User: The target is a GSKIP domain-containing protein from Coemansia.

Target sequence: MAGFTNGKDVEHEFALELQEHQYGIRSFTTPKVLRGQQHALQVESQLTLLDDVVVQVELDKRGYTMTSTSAAHLATYLNQPFEALTSLLLAISPEFQQAMHKNLQSKLAALARSQGEPSASDPSN

Starting antibody Fv, numbered sequentially along each chain: VH: QVQLVQSGAEVKKPGSSVKVSCKASGGSLRFRAVSWVRQAPGQGLEWMGGIIPVLGTTNYAQKFQGRVTITADESSAYMELSSLRSEDTAVYYCATGPEGGGFSRLDYWGQGTLVTVSS VL: DIQMTQSPSTLSASVGDRVTITCRASQNINIYLAWYQQKPGKAPNLLIYKADKLQTGVPSRFSGSGSGTEFTLTISSLQPDDLATYYCQQGDPTVTFGQGTKVEVK

Predicted structure:
Amino acid sequence: MAGFTNGKDVEHEFALELQEHQYGIRSFTTPKVLRGQQHALQVESQLTLLDDVVVQVELDKRGYTMTSTSAAHLATYLNQPFEALTSLLLAISPEFQQAMHKNLQSKLAALARSQGEPSASDPSN
Amino acid sequence: QVQLVQSGAEVKKPGSSVKVSCKASGGSLRFRAVSWVRQAPGQGLEWMGGIIPVLGTTNYAQKFQGRVTITADESSAYMELSSLRSEDTAVYYCATGPEGGGFSRLDYWGQGTLVTVSS
Amino acid sequence: DIQMTQSPSTLSASVGDRVTITCRASQNINIYLAWYQQKPGKAPNLLIYKADKLQTGVPSRFSGSGSGTEFTLTISSLQPDDLATYYCQQGDPTVTFGQGTKVEVK
């Protein structure tokens, strides 16, 4: 068991992950449990990427899996589980890659300000 | 499941450089974060820096800025440390994680590479 | 860089004891904290990520809690295999580790 206990926990986990990545996603549907005779604890969400590609993503014990896409060139990633939503988005969305880079640079800039950046009079210059 | 295999132990003189390699098998590094972490004898873990290969974005600990260079491709990562001192004697680990920005977890680790710096 | 401070530095406990290790961050790191176990001569092994999520394959006697600046690793019933050094780690945007907590047999 990859740390999931019931459908509500899985829905909550997926929702938190989507919120944490929303800077790089145009929109997403509220995660909902899938009902299936042979699958327990699967949750789905439909994502619209920054380039308007629409994908269906499922979360279960294997991780995050894209199960459908409106973009033919993403077919190579269909039904391949990723351990984190970040890795999946990096693989399928160049626009997410750009957004993540900017988000990281912003966090690094904020960290430098909070730590009191060194004086501009660096003696090594 | 990714396995990380590092290059072998090295003995170096002060003032020289070392380049440690880290090869992935059973998966790709492209969509993962790769970090380099060292551990001096009897000491704790010290992060040196990391790279997100698909972005090319590197981030270095302030202590190592200017001495460390980290590069990567789909299957391998490299860390080069220059101007070596005796204090750089340590085991050097590569480690990877699926959450990019900020390296929230490092779920796969190499076996470590002992680098000894002595005259 | 964000400083991570663990306590205690060394902990003596008996098999079967409940063990608690704490980690404090110098600034708010939300939930972005991981815990690692390291045995002598081995690479660290991930136990917990995002404060309370158990890594695949880690025994359920390990648990994590906390957010913001205060975090806890708990071993509900210490086993002989759990005698090791434990590190906390934050990784957003840079990575820092706590100084470690060595767990020894009493």
């Amino acid at each position: 068991m990859a740390g999931f206990t019931n459908g509500k926990d899985v829905e909550h986990e997926f929702a938190l992950e989507l919120q944490e990545h929303q800077y790089g996603i145009r929109s997403f549907t509220t995660p909902k449990v899938l009902r299936g005779q042979q699958h327990a604890l699967q949750v789905e969400s439909q994502l619209t990427l920054l380039d308007d590609v629409v994908v269906q993503v499922e979360l279960d014990k294997r991780g995050y899996t894209m199960t459908s896409t409106s973009a033919a060139h993403l077919a190579t990633y269909l039904n391949q589980p990723f351990e984190a939503l970040t890795s999946l988005l990096l693989a399928i969305s160049p626009e997410f890659q750009q957004a993540m880079h900017k988000n990281l640079q912003s966090k690094l800039a904020a960290l430098a300000r909070s730590q009191g950046e060194p004086s501009a009079s660096d003696p090594s210059n | 499941q990714v396995q990380l295999v590092q290059s072998g132990a090295e003995v170096k003189k002060p003032g020289s450089s070392v380049k440690v390699s880290c090869k992935a098998s059973g998966g790709s590094l492209r969509f993962r974060a790769v970090s380099w972490v060292r551990q001096a004898p009897g000491q704790g873990l010290e992060w040196m820096g990391g790279i997100i290969p698909v972005l090319g974005t590197t981030n270095y600990a302030q202590k190592f800025q200017g001495r460390v260079t980290i590069t990567a491709d789909e299957s391998s990562a490299y860390m080069e440390l220059s101007s070596l001192r005796s204090e750089d004697t340590a085991v050097y680990y590569c480690a990877t994680g699926p959450e990019g920005g900020g390296f929230s977890r490092l779920d796969y680790w190499g076996q470590g590479t002992l680098v000894t710096v002595s005259s | 860089d964000i400083q991570m401070t663990q306590s205690p530095s060394t902990l003596s406990a008996s098999v079967g004891d409940r063990v608690t290790i704490t980690c404090r961050a110098s600034q708010n790191i939300n939930i972005y904290l991981a815990w690692y176990q390291q045995k002598p001569g081995k690479a660290p092994n991930l136990l917990i990520y995002k404060a309370d999520k158990l890594q695949t394959g880690v025994p359920s006697r390990f648990s994590g809690s906390g957010s913001g600046t205060e975090f806890t690793l708990t071993i509900s019933s210490l086993q002989p295999d759990d005698l090791a050094t434990y590190y906390c780690q934050q990784g957003d945007p840079t990575v820092t580790f706590g100084q470690g907590t060595k767990v020894e047999v009493k």

Reply: All structures and effects discussed here come from computation, and none is an experimental measurement.

User: What does heavy-chain V54->W + light-chain K53->Y do?

Reply: The pair is predicted to be severely damaging. In the starting design, heavy-chain V54 in CDR-H2 rests against target L90, and light-chain K53 in CDR-L2 forms a salt bridge with target E13. The variant cannot be placed reliably on the target, so its contacts are unknown. A large aromatic ring may be hard to fit at either site, but the two effects cannot be separated. The starting design remains the incumbent, meaning the best so far.

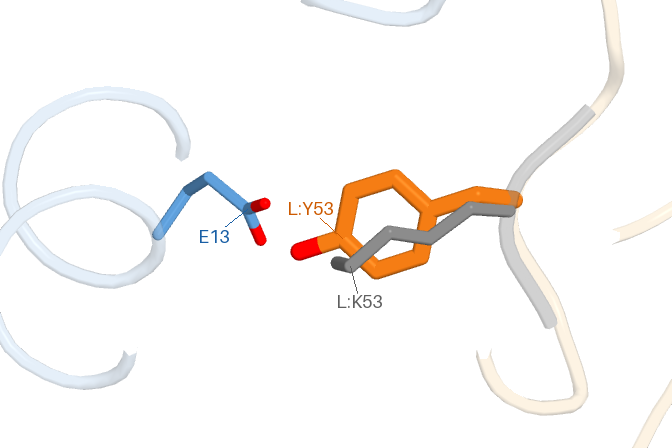
Light-chain K53->Y near target E13, with the variant laid onto the earlier pose, the old side chain gray, the new one orange and the target blue. Here and below, any dashes link polar atoms that lie close in one sampled model; the discussion ignores those that don't recur across predictions.

User: What about heavy-chain T57->L?

Reply: Predicted affinity falls sharply. This CDR-H2 threonine both touches target H101 and hydrogen-bonds to it. Leucine has no hydroxyl to make that bond, but no dependable binding arrangement emerges, so the cause of such a large drop is uncertain. The threonine stays.

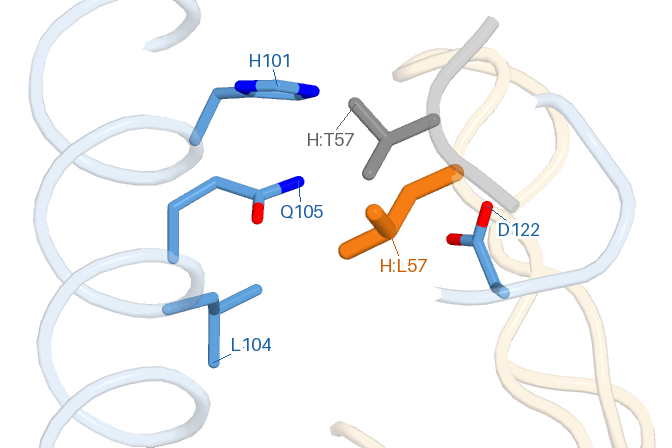
Heavy-chain T57->L with target H101, L104, Q105 and D122.

User: And heavy-chain R105->Y?

Reply: This variant scores far below the incumbent. The arginine, in CDR-H3, donates a hydrogen bond to the backbone of target E83. Tyrosine is stiffer and uncharged, which may suit this acidic spot less well. That is only an inference, since the variant's position on the target is unresolved, and the replacement is dropped.

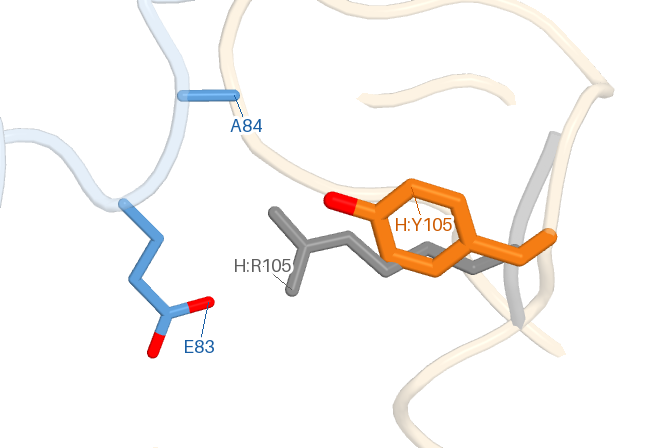
Heavy-chain R105->Y near target E83 and A84, with the variant laid onto the earlier pose.

User: How does heavy-chain N59->A fare?

Reply: It is predicted to be advantageous. Position 59 in CDR-H2 lies against target L108 both before and after the replacement. A small nonpolar methyl group plausibly suits that leucine better than an amide, which is costly to bury without a hydrogen-bond partner. Elsewhere, heavy-chain E99 leaves target A84 and comes close to the like charge of target E17. This variant becomes the incumbent.

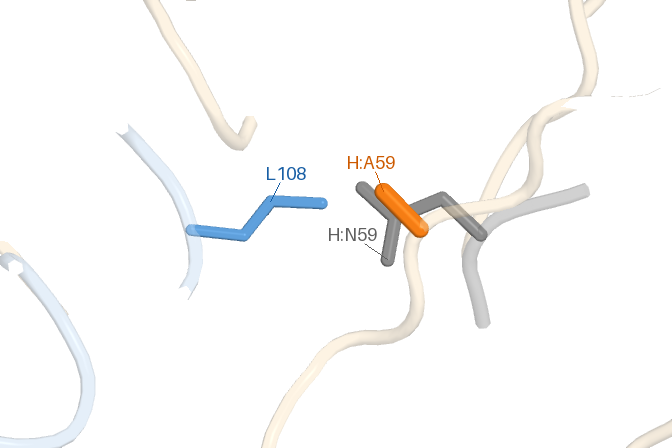
Heavy-chain N59->A with target L108.

User: With that alanine in place, what does heavy-chain T57->L do?

Reply: It is expected to reduce affinity. In the incumbent, the threonine touches target H101 and L104 and hydrogen-bonds to H101. Leucine keeps both packing partners and reaches target Q105, but gives up the bond. The backbone hydrogen bonds from heavy-chain F31 and P98 to target S87 also disappear, as does the close approach of heavy-chain E99 to target E17. The added packing apparently does not repay the losses here, and the incumbent stands.

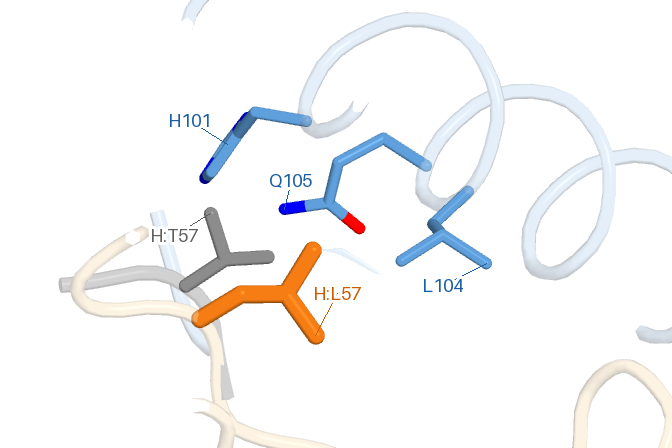
Heavy-chain T57->L with target H101, L104 and Q105.

User: What happens with heavy-chain E99->N?

Reply: The predicted effect is neutral. Removing this CDR-H3 charge ends the likely repulsion with target E17, and the asparagine touches target M100 and makes a backbone hydrogen bond with target T86. However, heavy-chain F31 and P98 lose their backbone bonds to target S87. The gains and losses may cancel, and the glutamate is kept.

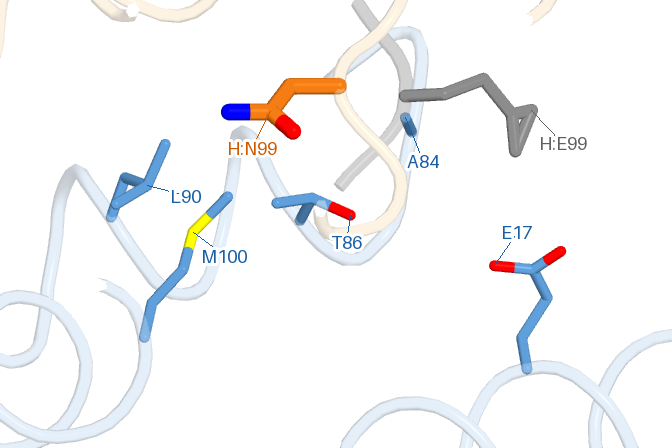
Heavy-chain E99->N with target E17, A84, T86, L90 and M100.

User: What is the result of heavy-chain V54->I?

Reply: It is predicted to be tolerated, with no clear gain. Isoleucine preserves valine's branched, nonpolar contact with target L90 and extends to target Q97. The same two backbone bonds to target S87 are lost, while heavy-chain E99 moves away from target E17. There seems to be room for one more carbon, but the incumbent keeps its valine.

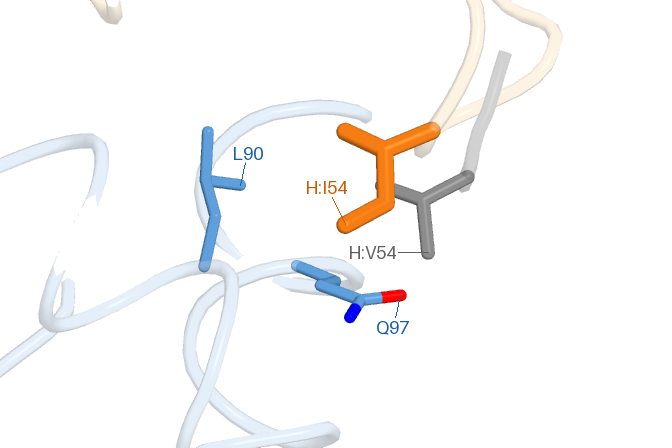
Heavy-chain V54->I with target L90 and Q97.

User: And light-chain L54->I?

Reply: Predicted affinity is essentially unchanged. The CDR-L2 leucine only grazes target A2, and isoleucine makes no lasting contact. A backbone hydrogen bond between light-chain D1 and target Q115 also goes. The side chain probably lies too far out for this change of shape to matter, and the replacement is not retained.

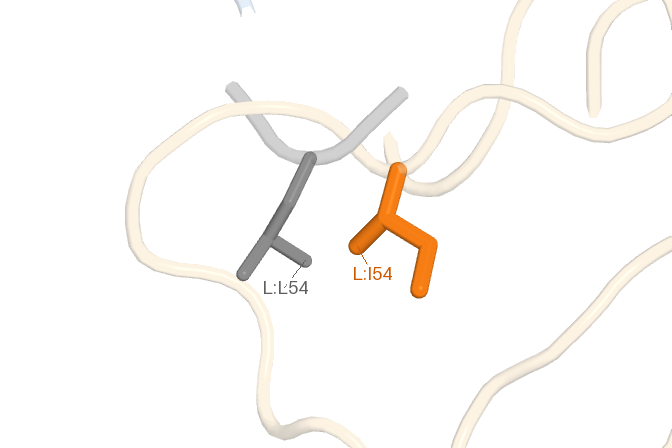
Light-chain L54->I, with no target residue near enough to be drawn.

User: What does heavy-chain F31->H do?

Reply: The predicted effect is strongly negative. This CDR-H1 phenylalanine sits against target S87, L90 and A91, and its backbone hydrogen-bonds to S87. Histidine holds none of these contacts, and the antibody shifts on the target. Heavy-chain V54 leaves target L90, T57 stops packing against target H101, and P98 loses its bond to target S87.

New contacts form, from heavy-chain V54 to target Q97 and from heavy-chain Q62 to target Q115 and E117, but they do not compensate. The smaller, more polar ring seems a poor match for a largely hydrophobic patch that helps position the antibody. The phenylalanine stays.

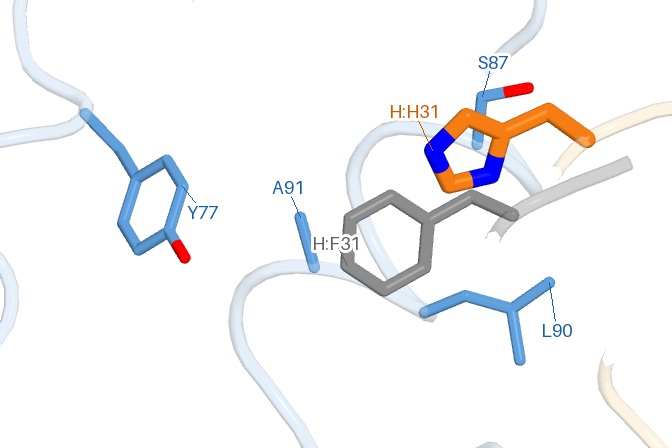
Heavy-chain F31->H with target Y77, S87, L90 and A91.

User: How about light-chain T56->V?

Reply: It scores level with the incumbent. The CDR-L2 threonine brushes target M1, and the similarly shaped valine brushes M1 and A2. With such faint contact at the tip of the target chain, exchanging a hydroxyl for a methyl seems to matter little. The incumbent is unchanged.

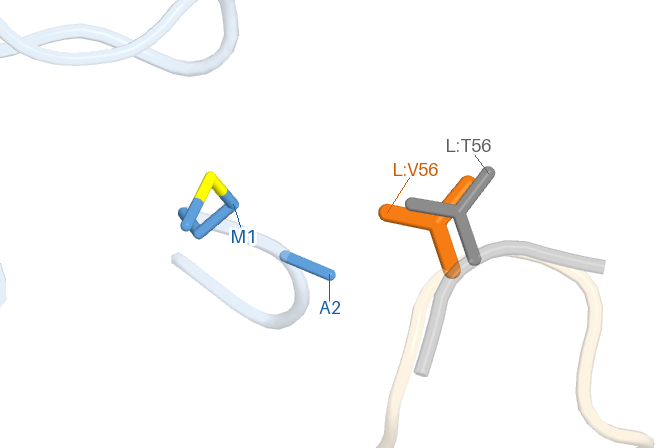
Light-chain T56->V with target M1 and A2.

User: What comes of heavy-chain F103->R?

Reply: Predicted affinity rises. The CDR-H3 phenylalanine has no persistent contact with the target, whereas arginine lies against target E20 and forms a salt bridge with it. A long, positively charged side chain is a plausible fit for this helix face, which also carries target E13 and E17.

Other contacts adjust too. Heavy-chain E99 returns to target A84, heavy-chain R105 bonds to the backbone of target E83, and light-chain K50 pairs with target E13. The backbone bonds from heavy-chain F31 to target S87 and from light-chain D1 to target Q115 are lost. The arginine joins heavy-chain A59 in the new incumbent.

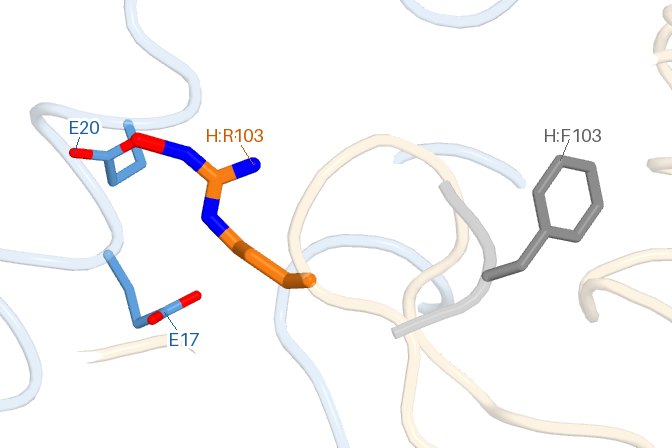
Heavy-chain F103->R with target E17 and E20, the old binder laid onto the new pose.

User: What about light-chain Y49->F + light-chain P93->I?

Reply: Together they are predicted to be tolerated, without a clear advantage. Framework position 49 makes no sustained target contact with either ring. In CDR-L3, proline touches target K107, L108 and L111, while isoleucine touches L104, K107 and L108. Trading one leucine contact for another may be an even exchange, though the individual effects are unknown. Neither replacement is carried forward.

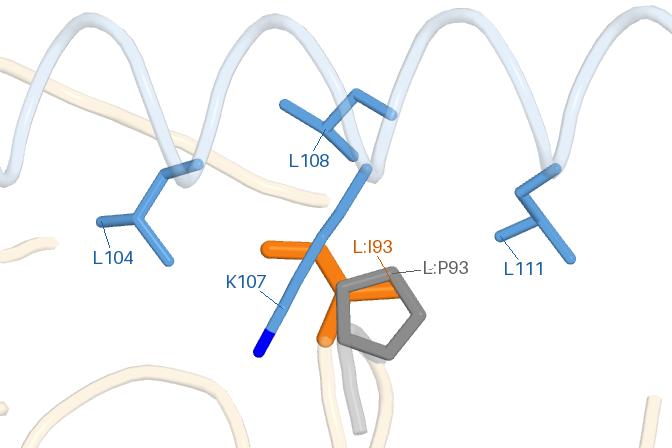
Light-chain P93->I with target L104, K107, L108 and L111.

User: How does heavy-chain T57->L fare on the present incumbent?

Reply: This time predicted affinity holds about steady. Leucine touches target H101 and L104, as threonine does, and again lacks the hydrogen bond to H101. That bond therefore appears dispensable in this design, and the earlier penalties probably depend on the rest of the interface. Leucine offers no gain in any of these backgrounds, so threonine remains.

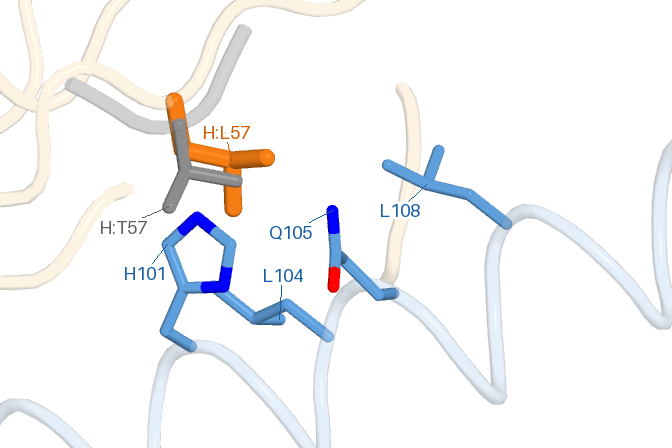
Heavy-chain T57->L with target H101, L104, Q105 and L108.

User: What does heavy-chain G100->L + light-chain K53->A do?

Reply: The combination is expected to enhance affinity. The CDR-H3 glycine only skims target M100, while leucine supplies a nonpolar side chain that settles against target L104. Light-chain K53 by now makes just glancing contact with target F4 and E13, so alanine, which has no stable contact, appears to give up little.

Nearby, heavy-chain F31 regains its backbone bond to target S87. Heavy-chain P98 gains a backbone bond to target T86 and stops touching E83, heavy-chain E99 leaves target A84 to hydrogen-bond with H21, and heavy-chain L55 loses contact with target L90. The new leucine packing is a plausible contributor, but neither replacement is assessed alone, so the gain belongs to the pair. Both enter the incumbent.

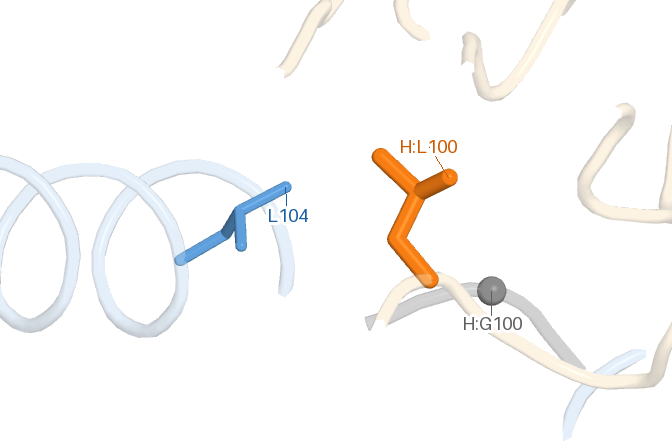
Heavy-chain G100->L with target L104.

User: Which design is best overall?

Reply: It is the one carrying heavy-chain N59->A + heavy-chain G100->L + heavy-chain F103->R + light-chain K53->A. It scores far above the starting design, and its interface is predicted with confidence.

Final sequence: VH: QVQLVQSGAEVKKPGSSVKVSCKASGGSLRFRAVSWVRQAPGQGLEWMGGIIPVLGTTAYAQKFQGRVTITADESSAYMELSSLRSEDTAVYYCATGPELGGRSRLDYWGQGTLVTVSS VL: DIQMTQSPSTLSASVGDRVTITCRASQNINIYLAWYQQKPGKAPNLLIYKADALQTGVPSRFSGSGSGTEFTLTISSLQPDDLATYYCQQGDPTVTFGQGTKVEVK

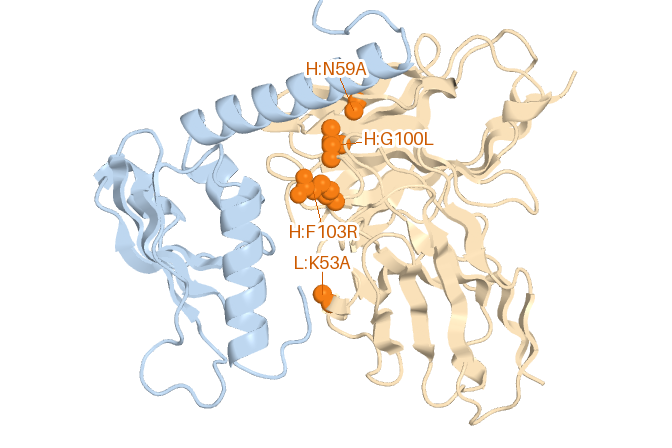
The whole final complex, with the target pale blue, the binder pale orange and the side chains that differ from the start as orange spheres.

User: What does this target want from a binder?

Reply: The predictions favor nonpolar cover for its hydrophobic helical surfaces. Target L90 and A91 take the ring of heavy-chain F31, with valine or isoleucine at heavy-chain 54 also meeting L90. Heavy-chain L55 covers target Q97, M100 and H101, heavy-chain L100 meets target L104, and the small heavy-chain A59 joins light-chain P93 at target L108.

Around this core, they favor complementary polar groups. Heavy-chain T57 hydrogen-bonds to target H101, light-chain Y32 bonds to target E20, light-chain K50 pairs with target E17 and E20, and light-chain D92 pairs with target K107. Arginine is preferred to phenylalanine at heavy-chain 103, although in the final model its salt bridge is absent and it lies near the like charge of target K107, so its role is unsettled.

The predictions argue against histidine at heavy-chain 31, tyrosine at heavy-chain 105, and tryptophan at heavy-chain 54 combined with tyrosine at light-chain 53. Leucine at heavy-chain 57 is neutral at best, and conservative replacements at light-chain 54 and 56 bring no predicted benefit.